# Designing a minibinder against esterase YbfF

The starting design is a helical minibinder of 76 residues. It rests against its target, esterase YbfF from Actinomycetes, through its fourth and fifth helices and the loop leading into them.

Target sequence: MRTPTEHHATVRGLRLAYLDFGGAGTPLLVLHGHFGRGRQFARLAADLAPDHRVIALDLRGHGHSGRDGDVTPDAYTADVTEFLDDLARSSGPMPVLGHSMGGVIAFRVAARRPDLVSALVVEEGGALNRRPEIADPVLDVRGWVRRAPTLAALRREVESRGIPDATYFLESAHEYADGWGFLFDHDDVTSSQEELIGDWRPDWLGSDCPALLVHGRDSTVLPTDMAEDMARRRPHTVLRTFPGCGHWVHDDDPAGFAETVRDFLGATHATGRR

Starting design: MSDIFSKLKDSGLPDEVQREIARKVASGASTERLERFLAKLSSGDLDNISEARKFFSENGLSEEALDAFIEWRLKQ

This is the structural model for those sequences.
């Protein structure tokens, strides 16, 4: 197995880490959601090679990127805009894929800088994120253990908090000198989710590029009727609903997710860029 | 057969994972499971933790082996 190369860039005064999975294919910028990091997309990167070169950013406060306590959607959006602007200098506009929060940030960037974003893939990124439409918009992790003596203990502690399967969080696990913990600050990531409460539909509707909306049928984060409404209201948008998948479609059906993304990107290249 | 067990030993996998796989073969399972595991490891399919969990579960590997594998993977 080949490990991708980790790189760093200074973006708005903060050191951000990103993975470049390499190759000569068309670049694709990939954004994780809360609790995540770019490395979670390693399987997607392998499946999209050689036609696409995945570049996976660790958003501020996540993974190996810097932290400054500002975890607002505007801060994430400004970071990604500057990062993408720099990438586009050499490669032109590119498609952007985002999971969950990363999906919202992706379509916000597309609305603000349509010249940088050639297509959107939004995995489980609902444009309306508030009660009552979303029953539980915040997973409060401030009470989670900061360190556990083993990875197994860390996993058990998370599951004891009512998380049925903590493996969705373990890409962000890390062995510190004093035990196993996560590559995010518990207060920051809880606050980040609070800051994402809102109505992002103006941003979703604020761009015209081709979009793929990926929906897990079993998701409680993006209800089916909301996914259908988002796709109906935005031109050039295709909805793909995955039966048997929850919020992490790229983990629950990685092969089906990659095939769907590949087909979408192939179609947009043939029609949108001639 | 001894060739496939040599590949397992040379994989660098944690001892717990190697013992679990070897035990499954010794209990009458064919080497097909070990061959499938090594193929998935070399292809990068198990780079994703959820895929690793699914594969371990489907092949009767323990939670202890899974946790050892994830720890090993995260340190790569």
């Amino acid at each position: 197995m080949r490990t991708p190369t980790e790189h760093h860039a200074t973006v708005r005064g903060l050191r951000l880490a990103y993975l470049d999975f390499g190759g000569a294919g068309t670049p694709l910028l990939v954004l994780h959601g809360h609790f995540g990091r770019g490395r979670q997309f390693a399987r997607l990167a392998a499946d999209l090679a050689p036609d696409h070169r995945v570049i996976a950013l660790d958003l501020r406060g996540h993974g190996h990127s810097g932290r400054d306590g500002d975890v607002t959607p505007d801060a994430y959006t400004a970071d990604v805009t500057e990062f993408l602007d720099d990438l586009a200098r050499s490669s032109g506009p590119m498609p952007v894929l985002g999971h969950s929060m990363g999906g919202v940030i992706a379509f916000r960037v597309a609305a603000r800088r349509p010249d940088l974003v050639s297509a959107l893939v939004v995995e489980e990124g609902g444009a309306l994120n508030r009660r009552p439409e979303i029953a539980d918009p915040v997973l409060d992790v401030r009470g989670w253990v900061r360190r556990a003596p083993t990875l197994a203990a860390l996993r058990r502690e998370v599951e004891s908090r009512g998380i049925p399967d903590a493996t969705y969080f373990l890409e962000s696990a890390h062995e510190y000198a004093d035990g196993w913990g996560f590559l995010f600050d518990h207060d920051d990531v809880t606050s980040s989710q609070e800051e994402l409460i809102g109505d992002w539909r103006p941003d979703w509707l604020g761009s015209d590029c081709p979009a793929l909306l990926v929906h897990g049928r079993d998701s409680t984060v993006l209800p089916t009727d909301m996914a259908e409404d988002m796709a109906r209201r935005r031109p050039h948008t295709v909805l793909r609903t995955f039966p048997g998948c929850g919020h992490w479609v790229h983990d629950d059906d990685p092969a089906g997710f990659a095939e769907t993304v590949r087909d979408f990107l192939g179609a947009t290249h043939a029609t949108g860029r001639r | 057969m001894s060739d496939i067990f040599s590949k397992l030993k040379d994989s660098g996998l944690p001892d717990e994972v190697q013992r679990e796989i070897a035990r499954k073969v010794a209990s009458g399972a064919s080497t097909e499971r070990l061959e499938r595991f090594l193929a998935k490891l070399s292809s990068g399919d198990l780079d994703n933790i959820s895929e690793a969990r699914k594969f371990f579960s489907e092949n009767g590997l323990s939670e202890e082996a899974l946790d050892a594998f994830i720890e090993w993977r995260l340190k790569q």

Binder Ile49, Ile70 and Leu74 cover a patch formed by target Leu151, Thr167, Leu170, Glu171 and Trp180. Around it, the binder forms salt bridges to target Arg43, Arg155, Asp165 and Glu175.

All structures and outcomes here are computed, and none has been tested experimentally. Each trial mutates the parent, the best binder so far, and is compared with it.

## Trial 1: p.Ser50Lys

Binder Ser50, in helix 4, rests against target Asp251. Predicted binding strength for the lysine variant is level with the parent, which stays.

Lysine forms salt bridges with target Asp165 and Asp252 and a hydrogen bond to Tyr168, while binder Ile70 loses target Leu170. The charges match, but the cost of desolvating them may cancel the gain.

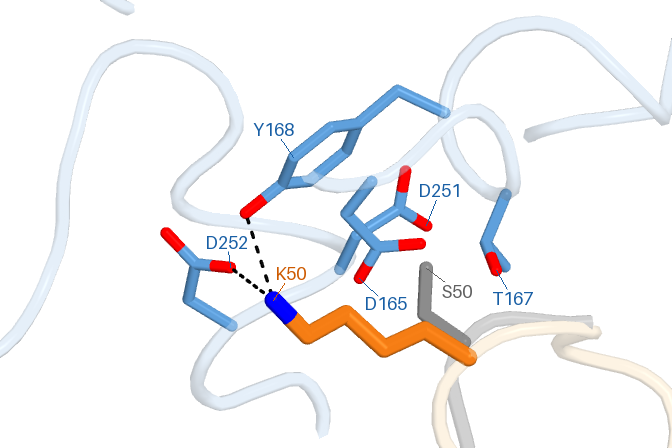
The p.Ser50Lys site with target Asp165, Asp251 and Asp252, showing the old side chain in gray, the new in orange and target residues in blue. Only one of the repeated predictions is pictured each time, with dashes for its possible hydrogen bonds; a bond that most other predictions lack is treated as absent in the text.

## Trial 2: p.Asp45Gln/p.Ser50Tyr/p.Glu71Asp/p.Arg73Trp

In the parent, Asp45 pairs with target Arg43, Ser50 touches target Asp251, Glu71 lies on target Trp180, and Arg73 grazes target Arg39. The predicted consequence is greatly weakened binding.

Gln45 gives up the salt bridge, although Tyr50 meets target Thr167 and Tyr168, and Trp73 gains a backbone hydrogen bond to target Arg39. New contacts do not guarantee improvement, and no single mutation can be blamed.

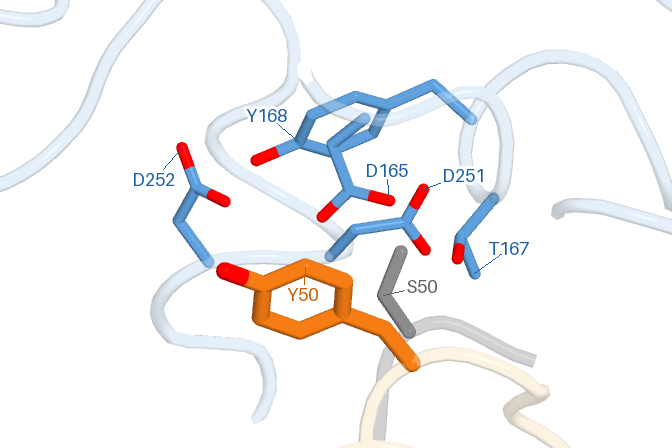
The p.Ser50Tyr site with target Thr167, Tyr168 and Asp251.

## Trial 3: p.Glu51Ser/p.Arg53Glu/p.Asp67Glu/p.Leu74Arg

Binder Glu51, Arg53 and Asp67 pair with target Arg43, Asp165 and Arg155, respectively, while Leu74 covers target Leu151 and Trp180. This set seems to hurt predicted binding badly.

The variant has no reliable placement on the target. Plausible causes include an acid facing target Asp165 and a charge replacing the nonpolar leucine.

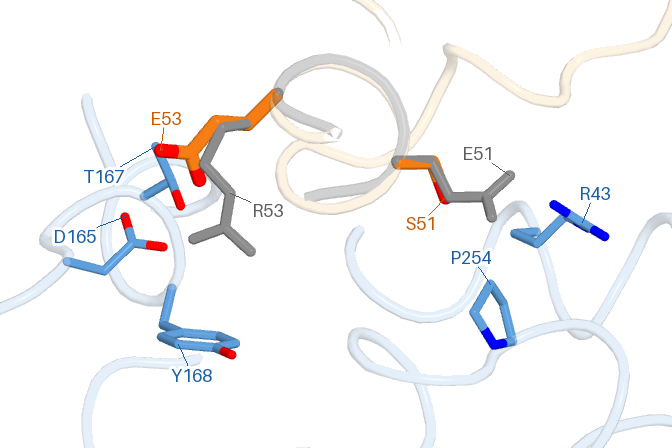
The p.Arg53Glu/p.Glu51Ser sites, laid onto the parent's pose, with target Arg43 and Asp165.

## Trial 4: p.Asn48Met/p.Glu71Arg/p.Leu74Ala/p.Lys75Tyr

Binder Asn48 hydrogen-bonds to target Asp251. Binder Glu71, Leu74 and Lys75 surround target Trp180, with the lysine also bridging to target Glu175. The variant's affinity is estimated to be far below the parent's.

Again the binding mode is uncertain. Methionine cannot replace the amide's hydrogen bond and alanine offers less surface than leucine, but their effects cannot be separated from the others.

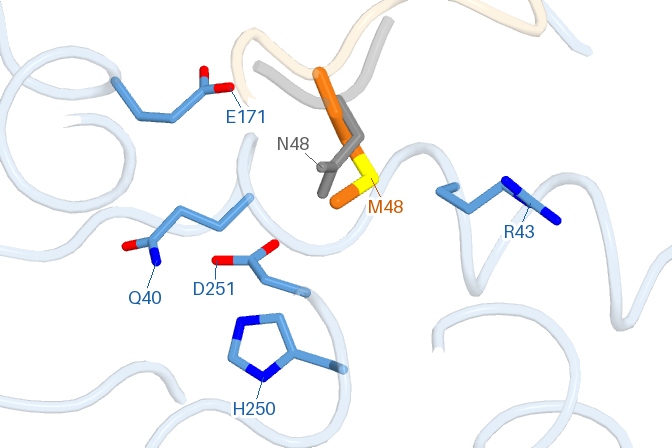
The p.Asn48Met site with target Arg43, His250 and Asp251.

## Trial 5: p.Asp67Asn

Binder Asp67, in helix 5, touches target Ala152 and pairs with Arg155. With asparagine, the binder is predicted to be about as tight as the parent, which is kept.

The amide retains the Ala152 contact and hydrogen-bonds to Arg155. A neutral acceptor apparently suffices, perhaps because binder Glu63 also pairs with that arginine.

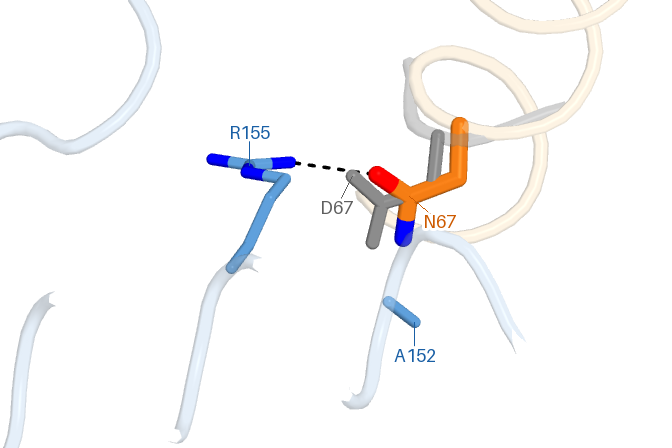
The p.Asp67Asn site with target Ala152 and Arg155.

## Trial 6: p.Leu41Lys

Binder Leu41, in helix 3, has no lasting contact with the target. Computed binding strength seems level with the parent, so leucine stays.

Lysine makes no steady contact either, which probably explains the indifference.

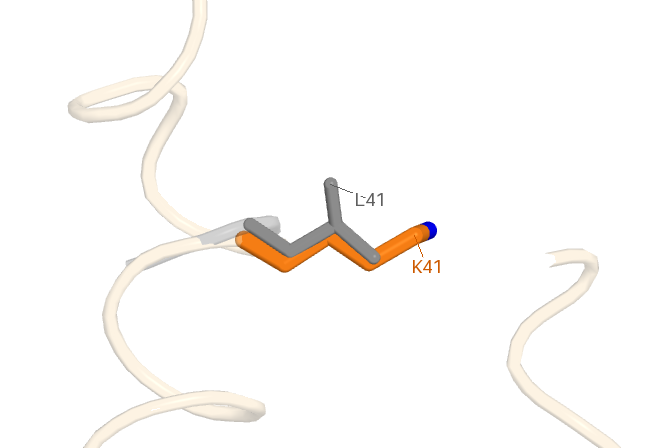
The p.Leu41Lys site, with no target residue near enough to draw.

## Trial 7: p.Glu71Tyr

Binder Glu71 lies against target Trp180, close to the like charge of target Glu175. The modelled consequence of tyrosine is weakened binding.

Tyrosine keeps the Trp180 contact and removes the apparent repulsion, so the contacts do not explain the loss.

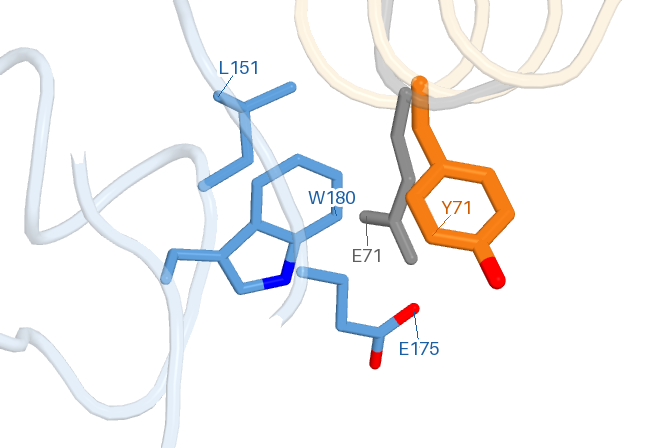
The p.Glu71Tyr site with target Leu151, Glu175 and Trp180.

## Trial 8: p.Ile49Val

Binder Ile49, in helix 4, nestles against target Thr167, Leu170 and Glu171. Valine seems to hurt predicted binding.

One carbon smaller, it loses Thr167, despite gaining a backbone hydrogen bond to Glu171. It probably fills the site less completely.

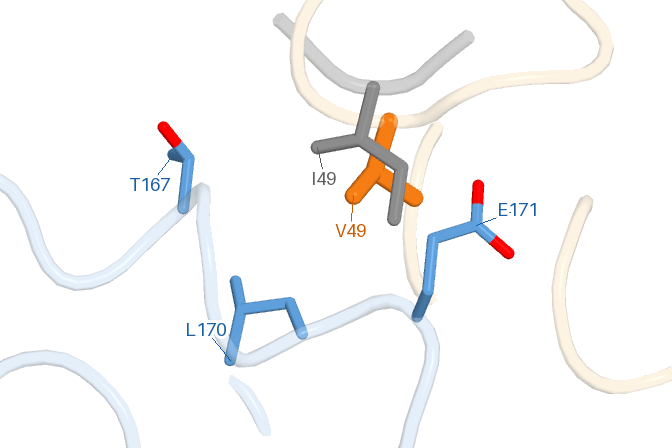
The p.Ile49Val site with target Thr167, Leu170 and Glu171.

## Trial 9: p.Ile49Phe

The same isoleucine, lying on target Thr167, Leu170 and Glu171, now becomes aromatic. Affinity is estimated to be higher than the parent's, and this variant becomes the new parent.

Phenylalanine touches the same three residues. Together with the valine result, this suggests that a broader nonpolar side chain covers the patch better.

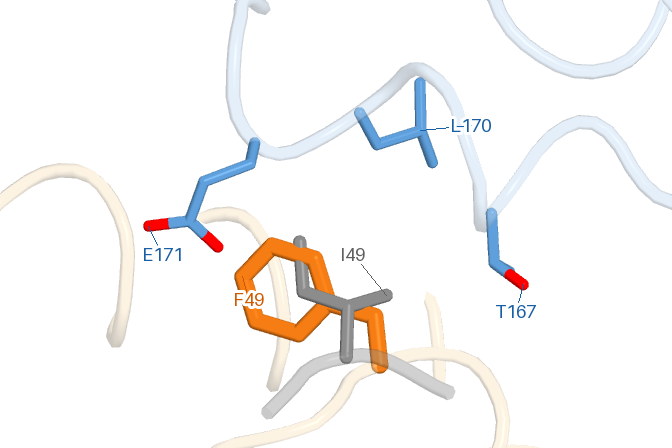
The p.Ile49Phe site with target Thr167, Leu170 and Glu171.

## Trial 10: p.Ser43Ala/p.Asp45Arg/p.Ser50Lys/p.Lys54Arg

In the parent, Ser43 and Lys54 make no steady target contact, Asp45 pairs with target Arg43, and Ser50 only brushes target Asp251 and its surroundings. The resulting binder is predicted to be tighter, and all four mutations are carried forward.

Lys50 forms a salt bridge with target Asp252, and Arg54 hydrogen-bonds to the backbone of target Asp251. Arg45 pairs with target Asp47 but sits near the like charge of target Arg43, while Ala43 grazes target Ala46.

Basic groups plausibly suit the acidic patch. However, p.Ser50Lys alone made little difference in the starting design, so the credit belongs to the set.

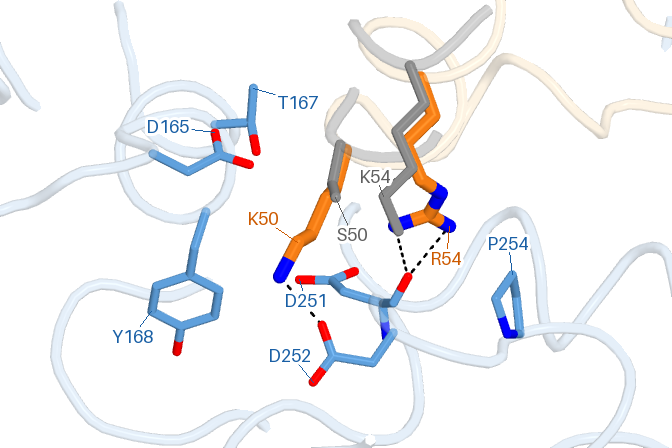
The p.Ser50Lys/p.Lys54Arg sites with target Asp251, Asp252 and Pro254.

## Trial 11: p.Lys50Met/p.Arg53Ile/p.Arg54Tyr/p.Leu74Lys

Binder Lys50, Arg53 and Arg54 engage target Glu159, Asp165, Asp251 and Asp252, while Leu74 rests on target Ala173 and Trp180. Predicted binding strength falls far below the parent's.

No dependable complex emerges. Removing three positive charges from an acidic surface could be responsible, as could placing one at the leucine site.

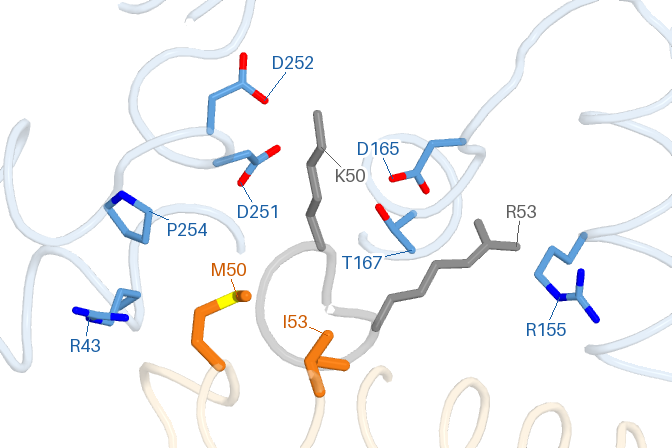
The p.Arg53Ile/p.Lys50Met sites, laid onto the parent's pose, with target Asp165, Asp251 and Asp252.

## Trial 12: p.Phe49Val

In this parent, Phe49 contacts target Arg39, Thr167, Leu170 and Glu171, with a backbone hydrogen bond to the last. The predicted consequence of valine is greatly weakened binding.

Valine keeps only the packing against Thr167 and Glu171. Elsewhere, binder Arg54 loses its hydrogen bond and Leu74 leaves target Trp180. This suggests that bulk at position 49 helps seat both helices.

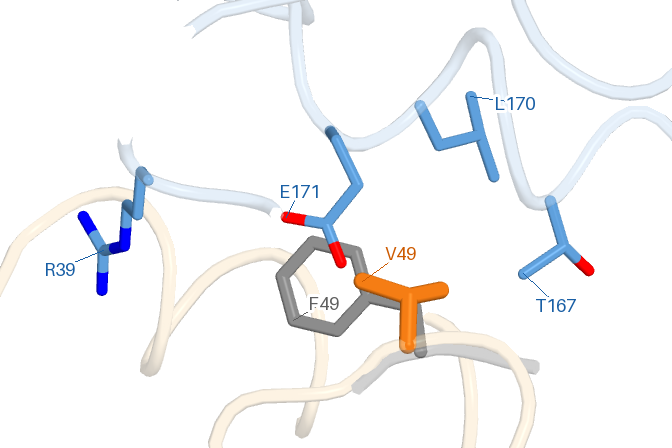
The p.Phe49Val site with target Arg39, Thr167, Leu170 and Glu171.

## Trial 13: p.Arg45Glu

Binder Arg45, in the loop, touches target Arg43 and pairs with target Asp47. Reversing its charge seems not to matter for predicted binding, and the parent stays.

Glutamate still touches Arg43 but forms no salt bridge. Losing an attraction and a repulsion together may balance out, or both may be weak.

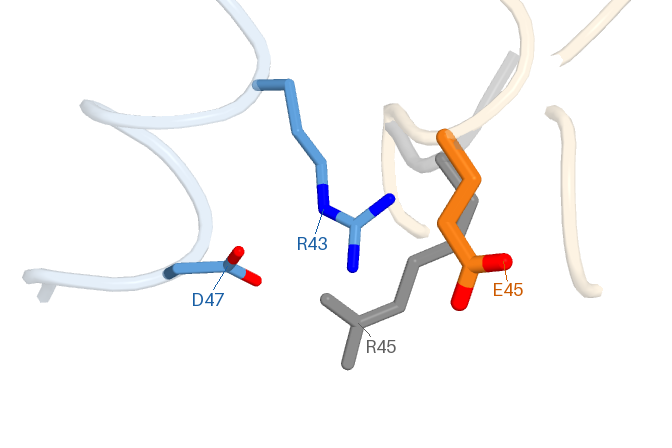
The p.Arg45Glu site with target Arg43 and Asp47.

## Trial 14: p.Asp47Glu/p.Asn48Thr/p.Arg53Asn/p.Asp67Trp

The binder's own Asp47 only skims the target, while its Asn48 hydrogen-bonds to target His250 and Asp251. Binder Arg53 pairs with target Glu159 and Asp165, and Asp67 with target Arg155. Affinity is estimated to be much lower than the parent's.

Thr48 loses both hydrogen bonds, Asn53 has no steady contact, and Trp67 trades a salt bridge for packing that includes target Leu151 and Leu170. The added surface apparently cannot repay the polar losses.

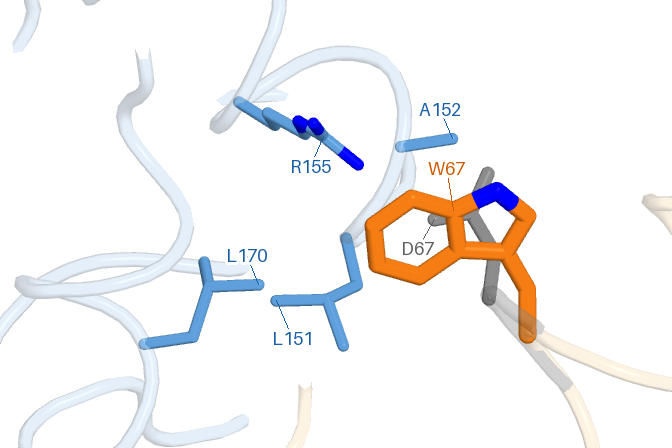
The p.Asp67Trp site with target Leu151, Ala152, Arg155 and Leu170.

## Trial 15: p.Arg45Ala/p.Arg54Tyr/p.Glu63Lys/p.Glu71Ser

Binder Arg45 pairs with target Asp47, Arg54 bonds to the backbone of target Asp251, Glu63 pairs with target Arg155, and Glu71 touches target Trp180. The resulting binder is predicted to be looser than the parent.

Ala45 and Tyr54 largely leave the target, while Ser71 keeps its contact. Lys63 finds target Glu159 but faces the positive Arg155. That repulsion and the lost hydrogen bond are both possible causes.

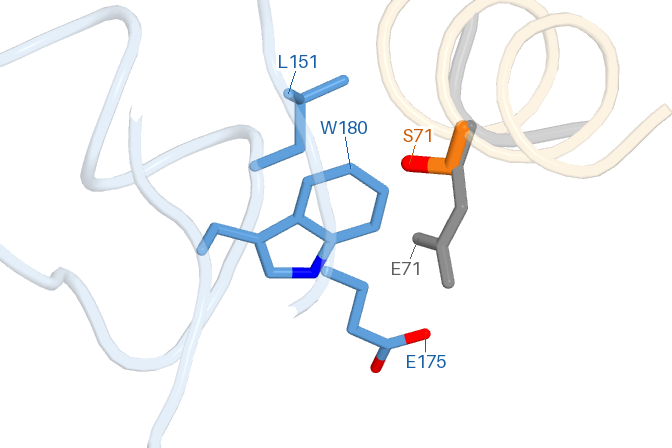
The p.Glu71Ser site with target Leu151, Glu175 and Trp180.

## Trial 16: p.Phe49Pro/p.Arg53Ala/p.Glu63Asp/p.Leu74Lys

Binder Phe49 and Leu74 pack against target Leu170 and Trp180, respectively, while Arg53 and Glu63 supply salt bridges to target Glu159, Asp165 and Arg155. Computed binding strength is far lower than the parent's.

The variant cannot be placed with confidence. Proline lacks both the aromatic ring and a backbone NH, and the losses of Arg53 and Leu74 may compound the damage.

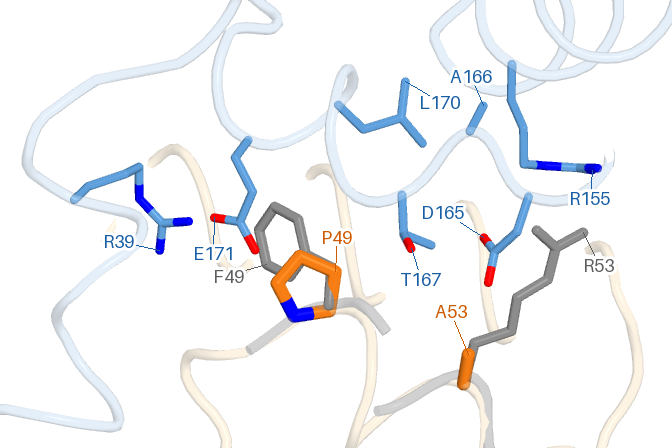
The p.Phe49Pro/p.Arg53Ala sites, laid onto the parent's pose, with target Asp165, Thr167, Leu170 and Glu171.

## Trial 17: p.Arg45Ala

Binder Arg45, which contacts target Arg43 and Asp47, is now shortened on its own. The predicted consequence is preserved binding, and the parent stays.

Alanine only grazes target Arg43. Since arginine, glutamate and alanine fare alike, this position probably contributes little, and the loss in trial 15 likely comes from the other mutations.

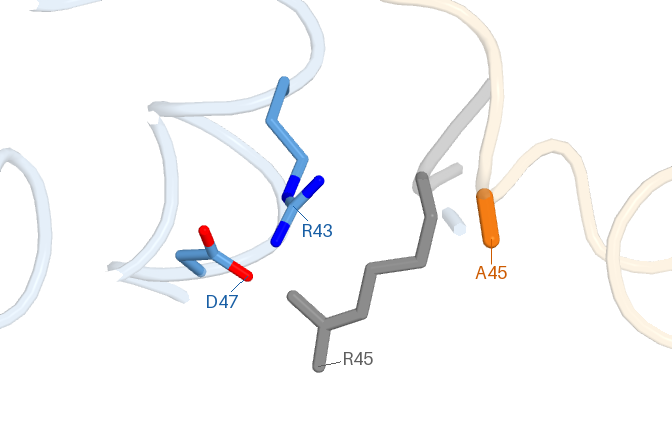
The p.Arg45Ala site with target Arg43 and Asp47.

## The resulting design

The best design comes from trial 10 and carries p.Ser43Ala/p.Asp45Arg/p.Ile49Phe/p.Ser50Lys/p.Lys54Arg. It is predicted to bind far better than the start, with a confidently modelled interface.

Final sequence: MSDIFSKLKDSGLPDEVQREIARKVASGASTERLERFLAKLSAGRLDNFKEARRFFSENGLSEEALDAFIEWRLKQ

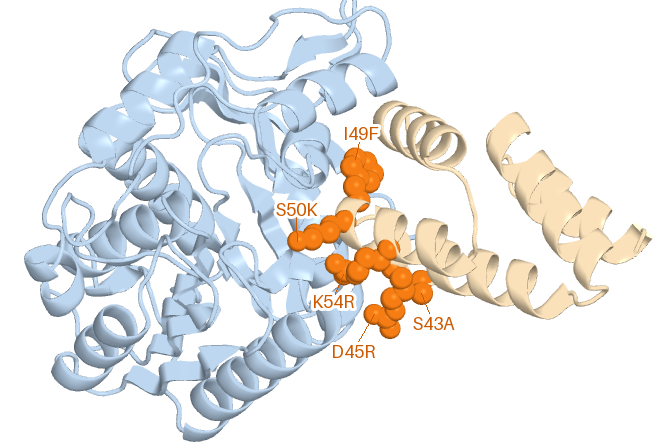
The whole final complex, with the target pale blue, the binder pale orange and side chains that differ from the start as orange spheres.

## What this target wants from a binder

The predictions most clearly favor a large nonpolar side chain at binder position 49, over target Thr167, Leu170 and Glu171. Phenylalanine does better than isoleucine, and valine does worse than either.

They also favor basic residues at binder positions 50, 53 and 54, facing target Glu159, Asp165, Asp251 and Asp252, together with hydrogen bonding from binder Asn48 and packing of binder Leu74 against target Trp180. This support comes from combined mutations, so each position's share is uncertain.

Binder Glu51, Glu63 and Lys75 keep their complementary pairings with target Arg43, Arg155 and Glu175. Position 67 accepts aspartate or asparagine, and positions 41 and 45 tolerate the changes tried.

The predictions argue against shrinking position 49, placing tyrosine at 71, and making combined changes that remove Arg53 or Leu74.